Biochemist: Which surface of the IS66 family insertion sequence element accessory protein TnpB are we covering with this 94-residue minibinder?

The target sequence is: MFGPPPGTRVYLACGATDMRKGFDGLAAQVQTVLSQDPYSGAVFCFRGRRGDLLKILVWDGQGLVLVAKRLEKGRFVWPQATGGVVSLTPAMLSMLLEGIDWRMPAWTARPEVVG

The binder starts as: GYEYEYRVPIPGIKGQSITAIIDTPNPGISARTIPIALSLVQKLMPESMVRHLFEKNPNASEKEKAKIIKKVEKKVEKVLKKLQKKMEKDMAKQ

Backbone model:
Amino acid sequence: MFGPPPGTRVYLACGATDMRKGFDGLAAQVQTVLSQDPYSGAVFCFRGRRGDLLKILVWDGQGLVLVAKRLEKGRFVWPQATGGVVSLTPAMLSMLLEGIDWRMPAWTARPEVVG
Amino acid sequence: GYEYEYRVPIPGIKGQSITAIIDTPNPGISARTIPIALSLVQKLMPESMVRHLFEKNPNASEKEKAKIIKKVEKKVEKVLKKLQKKMEKDMAKQ
Repeated sequence: MFGPPPGTRVYLACGATDMRKGFDGLAAQVQTVLSQDPYSGAVFCFRGRRGDLLKILVWDGQGLVLVAKRLEKGRFVWPQATGGVVSLTPAMLSMLLEGIDWRMPAWTARPEVVG
Repeated sequence: GYEYEYRVPIPGIKGQSITAIIDTPNPGISARTIPIALSLVQKLMPESMVRHLFEKNPNASEKEKAKIIKKVEKKVEKVLKKLQKKMEKDMAKQ
């Protein structure tokens, strides 16, 4: 059985992320911009400025895992507020990964002020 | 740190791939890392493949759709097994 532990939280970094950042840069962004712990085992998702590149960062207890997916056409649907974080359900994450509008009525975008 | 990169093309979909990159403090990846990376690839890969095949078979019966899903599952399993073997070759020596 593959997978992170049950109850793993999924967070999505609002706005565009500088995708030239490496592991340390993205981890620093989780800490300083999102006010979250990049080493908690939670899943953090980022989108680039062009909207076609998704990166996912996870701490496994001993190292950082980064997984990337680029869409051939289209853009990931993404919250535009800068500096915030949105928690996703597994269903919302699946919709996001397929480029579907994950902002269903059961999930509402909330402005979040970090800081 | 030490960086290990695995680029995994999505079978049957030109121009799409999944890239897993693992950063470790010591040479070699950890055995704990492998199932985490595999699960992320497993989560990201199948829905695009299924949709692509349904688009190619728009008049498929429910029986034919079930066959397509099983075919995708087998292809994903083969990809994950190949990826797992590549990652195991990069494991830290114990």

Structural biologist: The site runs along the target's strand from Leu64 to Arg70, with nearby hydrophobic residues such as Phe23 and Leu97 and a scattering of charges. Every structure and binding change here is a model's prediction, with none of it measured.

Biochemist: What does the edit Asp23Arg do in the binder's second strand?

Structural biologist: The starting design has no reliable placement on the target, so Asp23 has no contacts to describe. The mutant is predicted to bind better and becomes the running best. Arg23 rests against target Phe23, forms a salt bridge with Asp24 and pairs its backbone with Leu64. A positive charge probably suits that acidic neighbour better than a negative one.

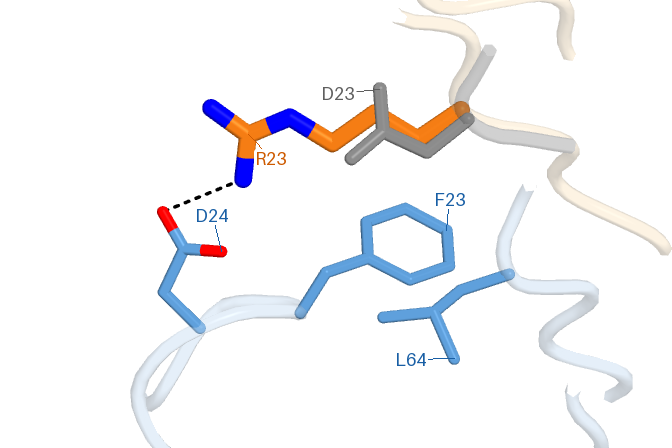
Asp23Arg is shown with the old side chain gray, the new one orange, and target Phe23, Asp24 and Leu64 blue. These views use one predicted model apiece and draw its polar contacts as dashes; the text counts only contacts that most of the models share.

Biochemist: How about Lys43Gln, Leu44Val and Glu47Arg in the binder's first helix?

Structural biologist: Lys43 and Leu44 contact target Leu97, Lys43 and Glu47 hydrogen-bond to target Ser94, and Glu47 lies against the like-charged target Glu98. This mutant underperforms in silico and is set aside. The model cannot place it confidently. Shortening the side chains beside Leu97 may cost more than relieving the repulsion gains.

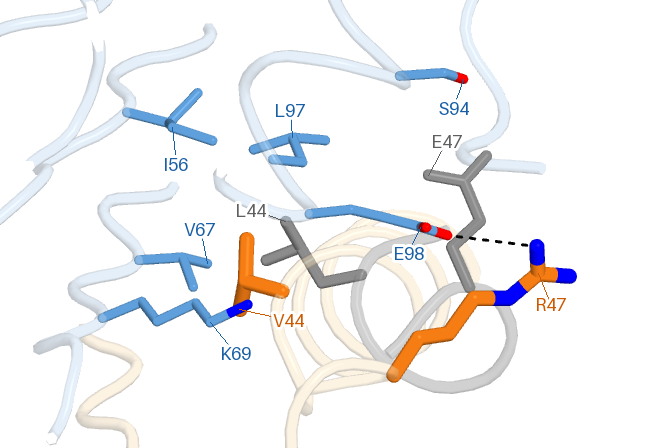
Leu44Val and Glu47Arg appear with target residues including Ser94, Leu97 and Glu98.

Biochemist: And Ser30Phe, Arg32Glu, Leu44Gln and Ser48Val?

Structural biologist: Ser30, in a loop, hydrogen-bonds to target Gln62. In the helix, Arg32 bonds to the backbone of target Asp60, Leu44 meets Leu97, and Ser48 bonds to Lys69 and Glu98. Predicted binding is sharply reduced, so the running best stands. No dependable pose emerges. An acid near Asp60 or a polar group against Leu97 could each contribute.

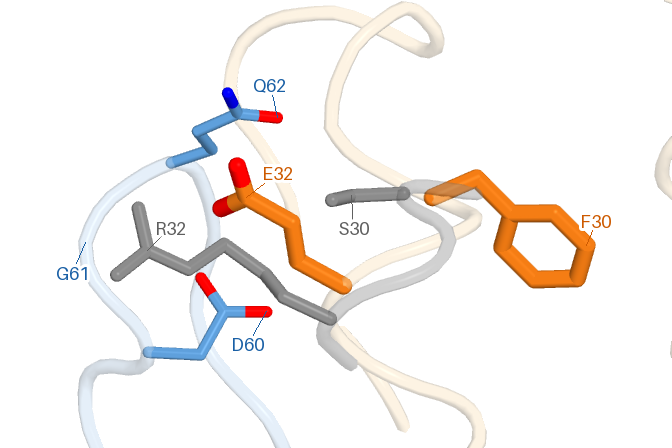
Arg32Glu and Ser30Phe are overlaid on the earlier pose beside target Asp60, Gly61 and Gln62.

Biochemist: What about Ile18Ser alone?

Structural biologist: Ile18, in the second strand, only grazes target Val67 and Ala68. The mutant is a poorer predicted binder, with an uncertain placement, so isoleucine stays. Such light contacts explain little, though a branched hydrophobic side chain may help the strand hold its shape.

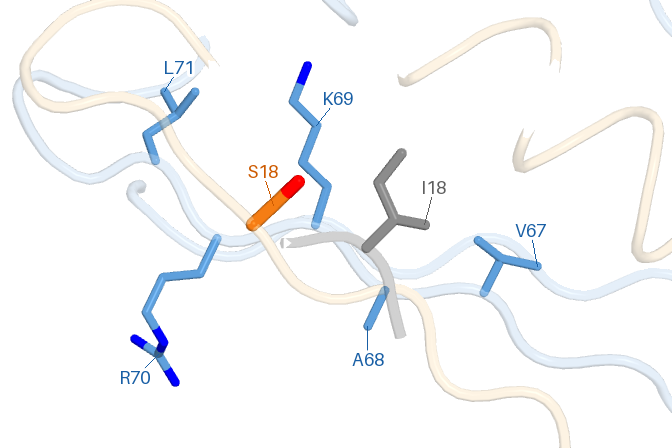
Ile18Ser is overlaid on the earlier pose along target Val67 to Leu71.

Biochemist: And Glu47Asn by itself?

Structural biologist: Glu47 still bonds to target Ser94 and sits against Glu98. By the model, the mutant is less likely to bind, and it is dropped. Its position is unresolved, leaving the cause unclear, but removing the like charge is evidently not enough.

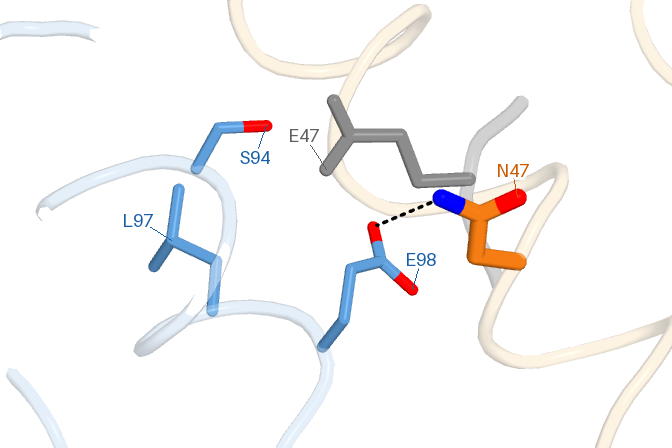
Glu47Asn is shown with target Ser94, Leu97 and Glu98.

Biochemist: What happens with Ser17Glu?

Structural biologist: Ser17, in the second strand, brushes target Ala68, Lys69 and Arg70. Predicted binding is improved, and the edit is kept. Glu17 has no lasting target contact. Elsewhere, binder Glu55 gains a salt bridge with target Lys73, while binder Arg32 stops leaning on target Gln62. The benefit may be indirect.

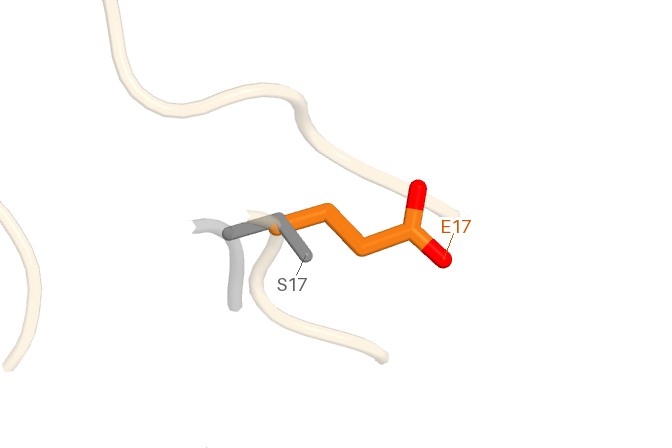
Ser17Glu is shown with no target residue near enough to draw.

Biochemist: How do Gln16Met, Ile18Gln and Arg23Ile fare?

Structural biologist: Gln16, in a loop, touches target Glu72, Ile18 skims the target strand, and Arg23 holds target Phe23, Asp24 and Leu64. The mutant is predicted to bind far worse and is discarded. It has no trustworthy pose. Isoleucine cannot form the bridge to Asp24, which is one plausible cause.

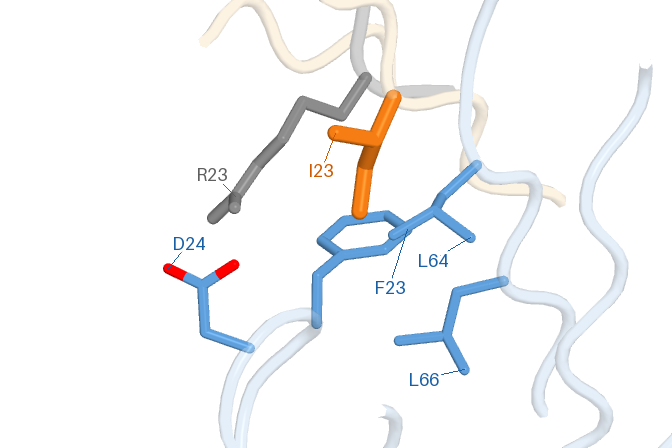
Arg23Ile is overlaid on the earlier pose near target Phe23, Asp24, Leu64 and Leu66.

Biochemist: And Arg23Glu with Pro35Val and Ser48Asn?

Structural biologist: Arg23 has those same partners. In the first helix, Pro35 touches target Phe2 and shares a backbone hydrogen bond with Gly3, while Ser48 bonds to target Lys69. This combination underperforms badly in silico and is not kept. With no settled placement, I can only suspect that repulsion from target Asp24 contributes.

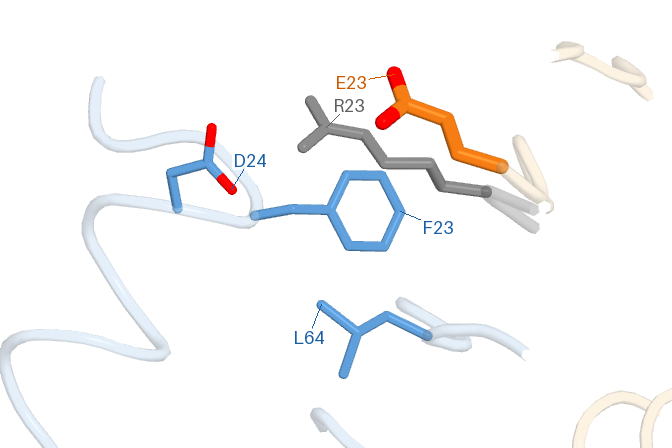
Arg23Glu is overlaid on the earlier pose with target Phe23, Asp24 and Leu64.

Biochemist: What does Thr33Ala do?

Structural biologist: Thr33, early in the first helix, touches target Asp60 and hydrogen-bonds to it. The mutant is a far better predicted binder and becomes the running best. Ala33 keeps the contact without the bond, and binder Ile36 now nestles against target Val58 and Val65. Alanine is smaller and favors helices, so it may let this one seat more closely.

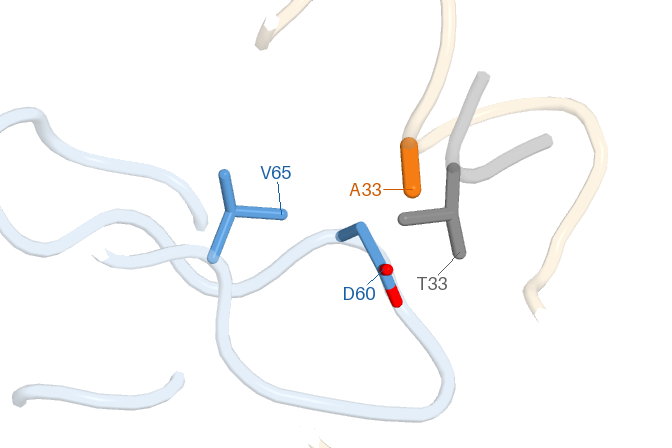
Thr33Ala appears beside target Asp60 and Val65.

Biochemist: What about Ala20Pro, Arg23Glu, Ile36Val and Glu47Val?

Structural biologist: Ala20 lightly touches target Leu66 and Val67, Arg23 bridges to Asp24, and Ile36 contacts Val58, Asp60 and Val65. Binder Glu47 now bridges to target Lys69. Predicted binding is greatly reduced, so none of these carries forward. Both salt bridges vanish and binder Ala33 leaves Asp60, although Val36 retains its partners. The lost charge pairs may matter, and proline generally suits strands poorly.

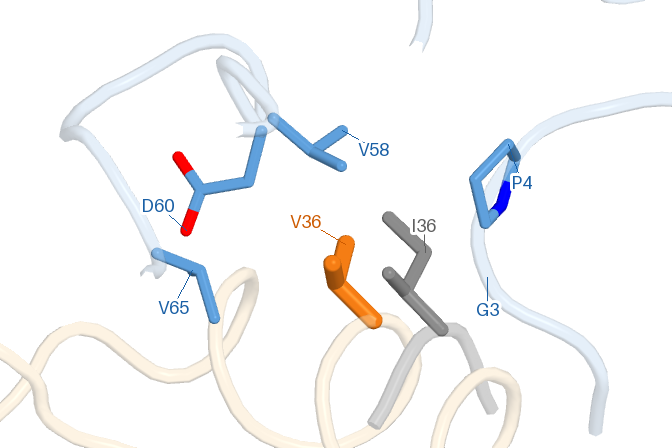
Ile36Val is shown among target residues including Val58, Asp60 and Val65.

Biochemist: And Arg23Met alone?

Structural biologist: Arg23 meets target Phe23, Asp24 and the Leu64 backbone. The mutant is predicted to bind worse, so arginine remains. Methionine preserves the Phe23 contact and backbone bond but loses the salt bridge, suggesting that the charge itself is useful.

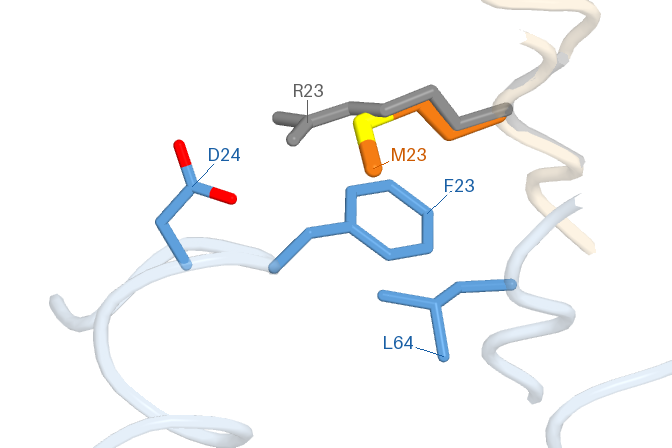
Arg23Met appears with target Phe23, Asp24 and Leu64.

Biochemist: How about Ile21Lys, Arg32Leu, Ala33Gly and Leu40Ile?

Structural biologist: Ile21 touches target Phe23 and pairs with the Leu66 backbone. Arg32 and Ala33 contact target Asp60, and Leu40 lies on target Ile56 and Val67. The model makes this mutant much less likely to bind, and the running best holds. Lys21 keeps the pairing but brings charge to a hydrophobic patch, Leu32 loses the hydrogen bond to Asp60, and Ile40 misses Ile56. Gly33 bonds to Asp60 through its backbone but may loosen the helix. Any of these could be responsible.

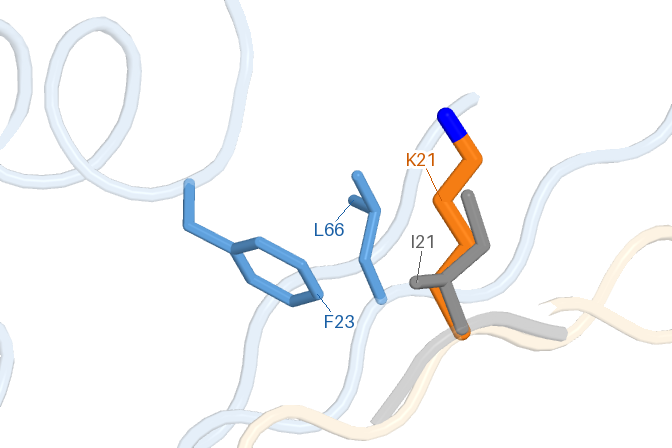
Ile21Lys is shown against target Phe23 and Leu66.

Biochemist: What does Ile22Leu change?

Structural biologist: Ile22, in the second strand, rests on target Val65. Predicted binding is essentially unchanged, and isoleucine is retained. Leucine makes the same contact, so either shape seems acceptable.

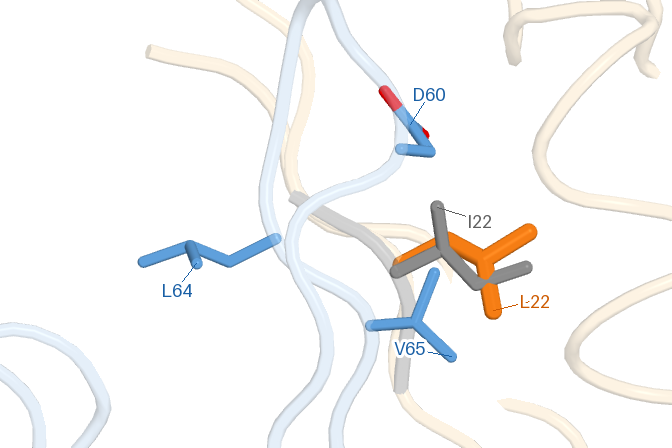
Ile22Leu appears with target Asp60, Leu64 and Val65.

Biochemist: And Ala20Val, Ile21Trp and Ser39Gly?

Structural biologist: Ala20 just reaches target Leu66 and Val67, Ile21 contacts Phe23 and the Leu66 backbone, and Ser39, in the helix, meets target Phe2. The mutant outperforms the running best in silico and replaces it. Val20 settles on Val67, and Trp21 spans target Phe23, Leu66 and Ala68. Gly39 hardly reaches the target, and binder Ile36 loses Val65. Fuller hydrophobic coverage along the strand may outweigh those losses, though no edit is isolated.

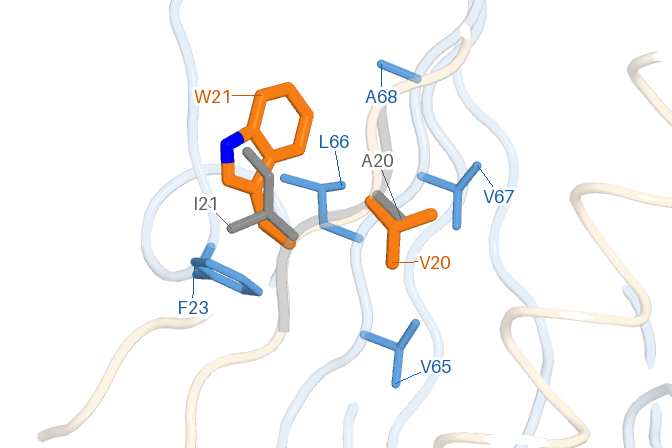
Ile21Trp and Ala20Val are shown with target Phe23 and Val65 to Ala68.

Biochemist: What about Gln16His, Arg32Met, Gln42Ile and Leu44Phe?

Structural biologist: Gln16 touches target Glu72, Arg32 bonds to Asp60, Gln42 grazes Phe2, and Leu44 contacts Lys69 and Leu97. This is a much poorer predicted binder and is left behind. Phe44 adds target Leu54, Ile56 and Val67 but loses a backbone hydrogen bond to Lys69. Met32 nearly lets go of Asp60, and binder Leu80 leaves target Phe2. Those losses, or crowding by the ring, may offset the broader contact.

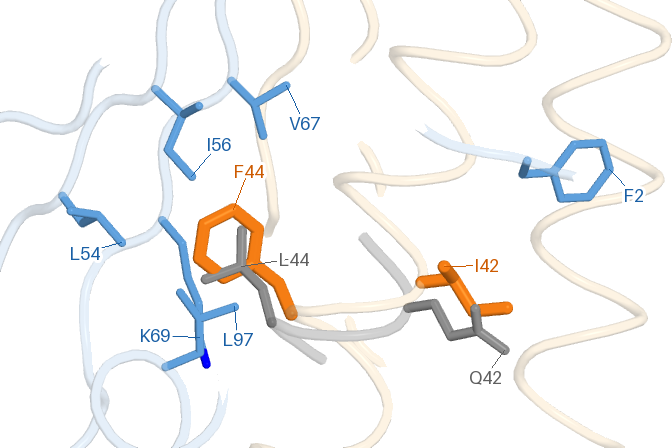
Leu44Phe and Gln42Ile appear with target residues including Phe2, Ile56, Lys69 and Leu97.

Biochemist: And Thr19Val, Pro46Arg, Glu47Gly and Ser48Glu?

Structural biologist: Thr19 pairs with the backbone of target Ala68, Pro46 has no stable partner, and Glu47 and Ser48 both engage target Lys69. The mutant is predicted to bind better, and all four edits are kept. Val19 maintains the pairing, Arg46 bridges to target Glu98, and Glu48 takes over the Lys69 bridge while bonding to the backbone of target Glu72. Binder Gln16 also gains bonds to Lys69 and Glu72. Better charge matching is a likely reason, perhaps helped by removing proline from the helix.

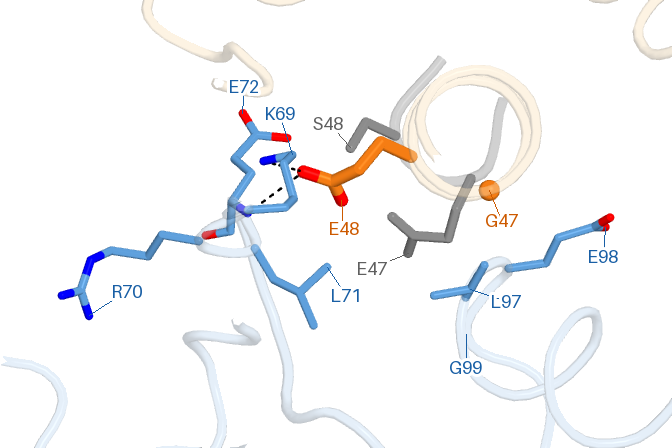
Ser48Glu and Glu47Gly are shown with target residues including Lys69, Leu71, Glu72 and Glu98.

Biochemist: Which design is best overall?

Structural biologist: That last mutant, which is predicted to bind far better than the start. It carries Ser17Glu, Thr19Val, Ala20Val, Ile21Trp, Asp23Arg, Thr33Ala, Ser39Gly, Pro46Arg, Glu47Gly and Ser48Glu.

Its sequence is: GYEYEYRVPIPGIKGQEIVVWIRTPNPGISARAIPIALGLVQKLMRGEMVRHLFEKNPNASEKEKAKIIKKVEKKVEKVLKKLQKKMEKDMAKQ

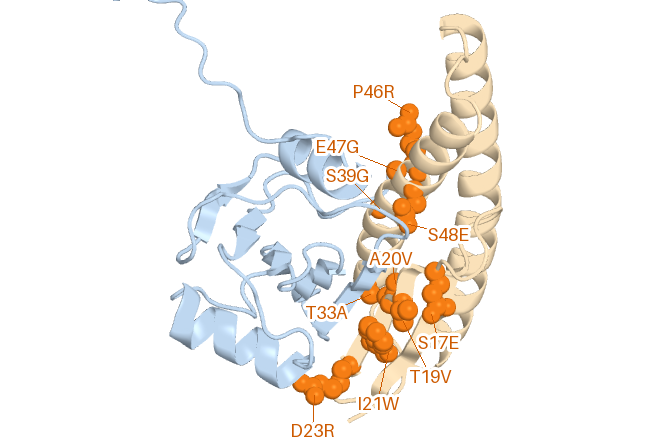
The whole final complex shows the target pale blue, the binder pale orange, and side chains that differ from the start as orange spheres.

Biochemist: So what does this target want from a binder?

Structural biologist: The predictions favor a strand whose positions 19, 21 and 23 pair with the backbone of target Ala68, Leu66 and Leu64. They favor hydrophobic side chains from 18 to 22, with room for tryptophan at 21, and arginine at 23 facing target Asp24. In the binder's helix, they favor alanine at 33 and aliphatic residues at 36, 40 and 44, over target Val58, Ile56 and Leu97. The best design also sets positive charges at 43 and 46 against target Glu98, and an acid at 48 against target Lys69.

They argue against serine at binder position 18, asparagine at 47 and giving up the positive charge at 23. Proline at 20, lysine at 21 and replacements for Arg32 or Leu44 also look risky, though that evidence comes only from combined edits.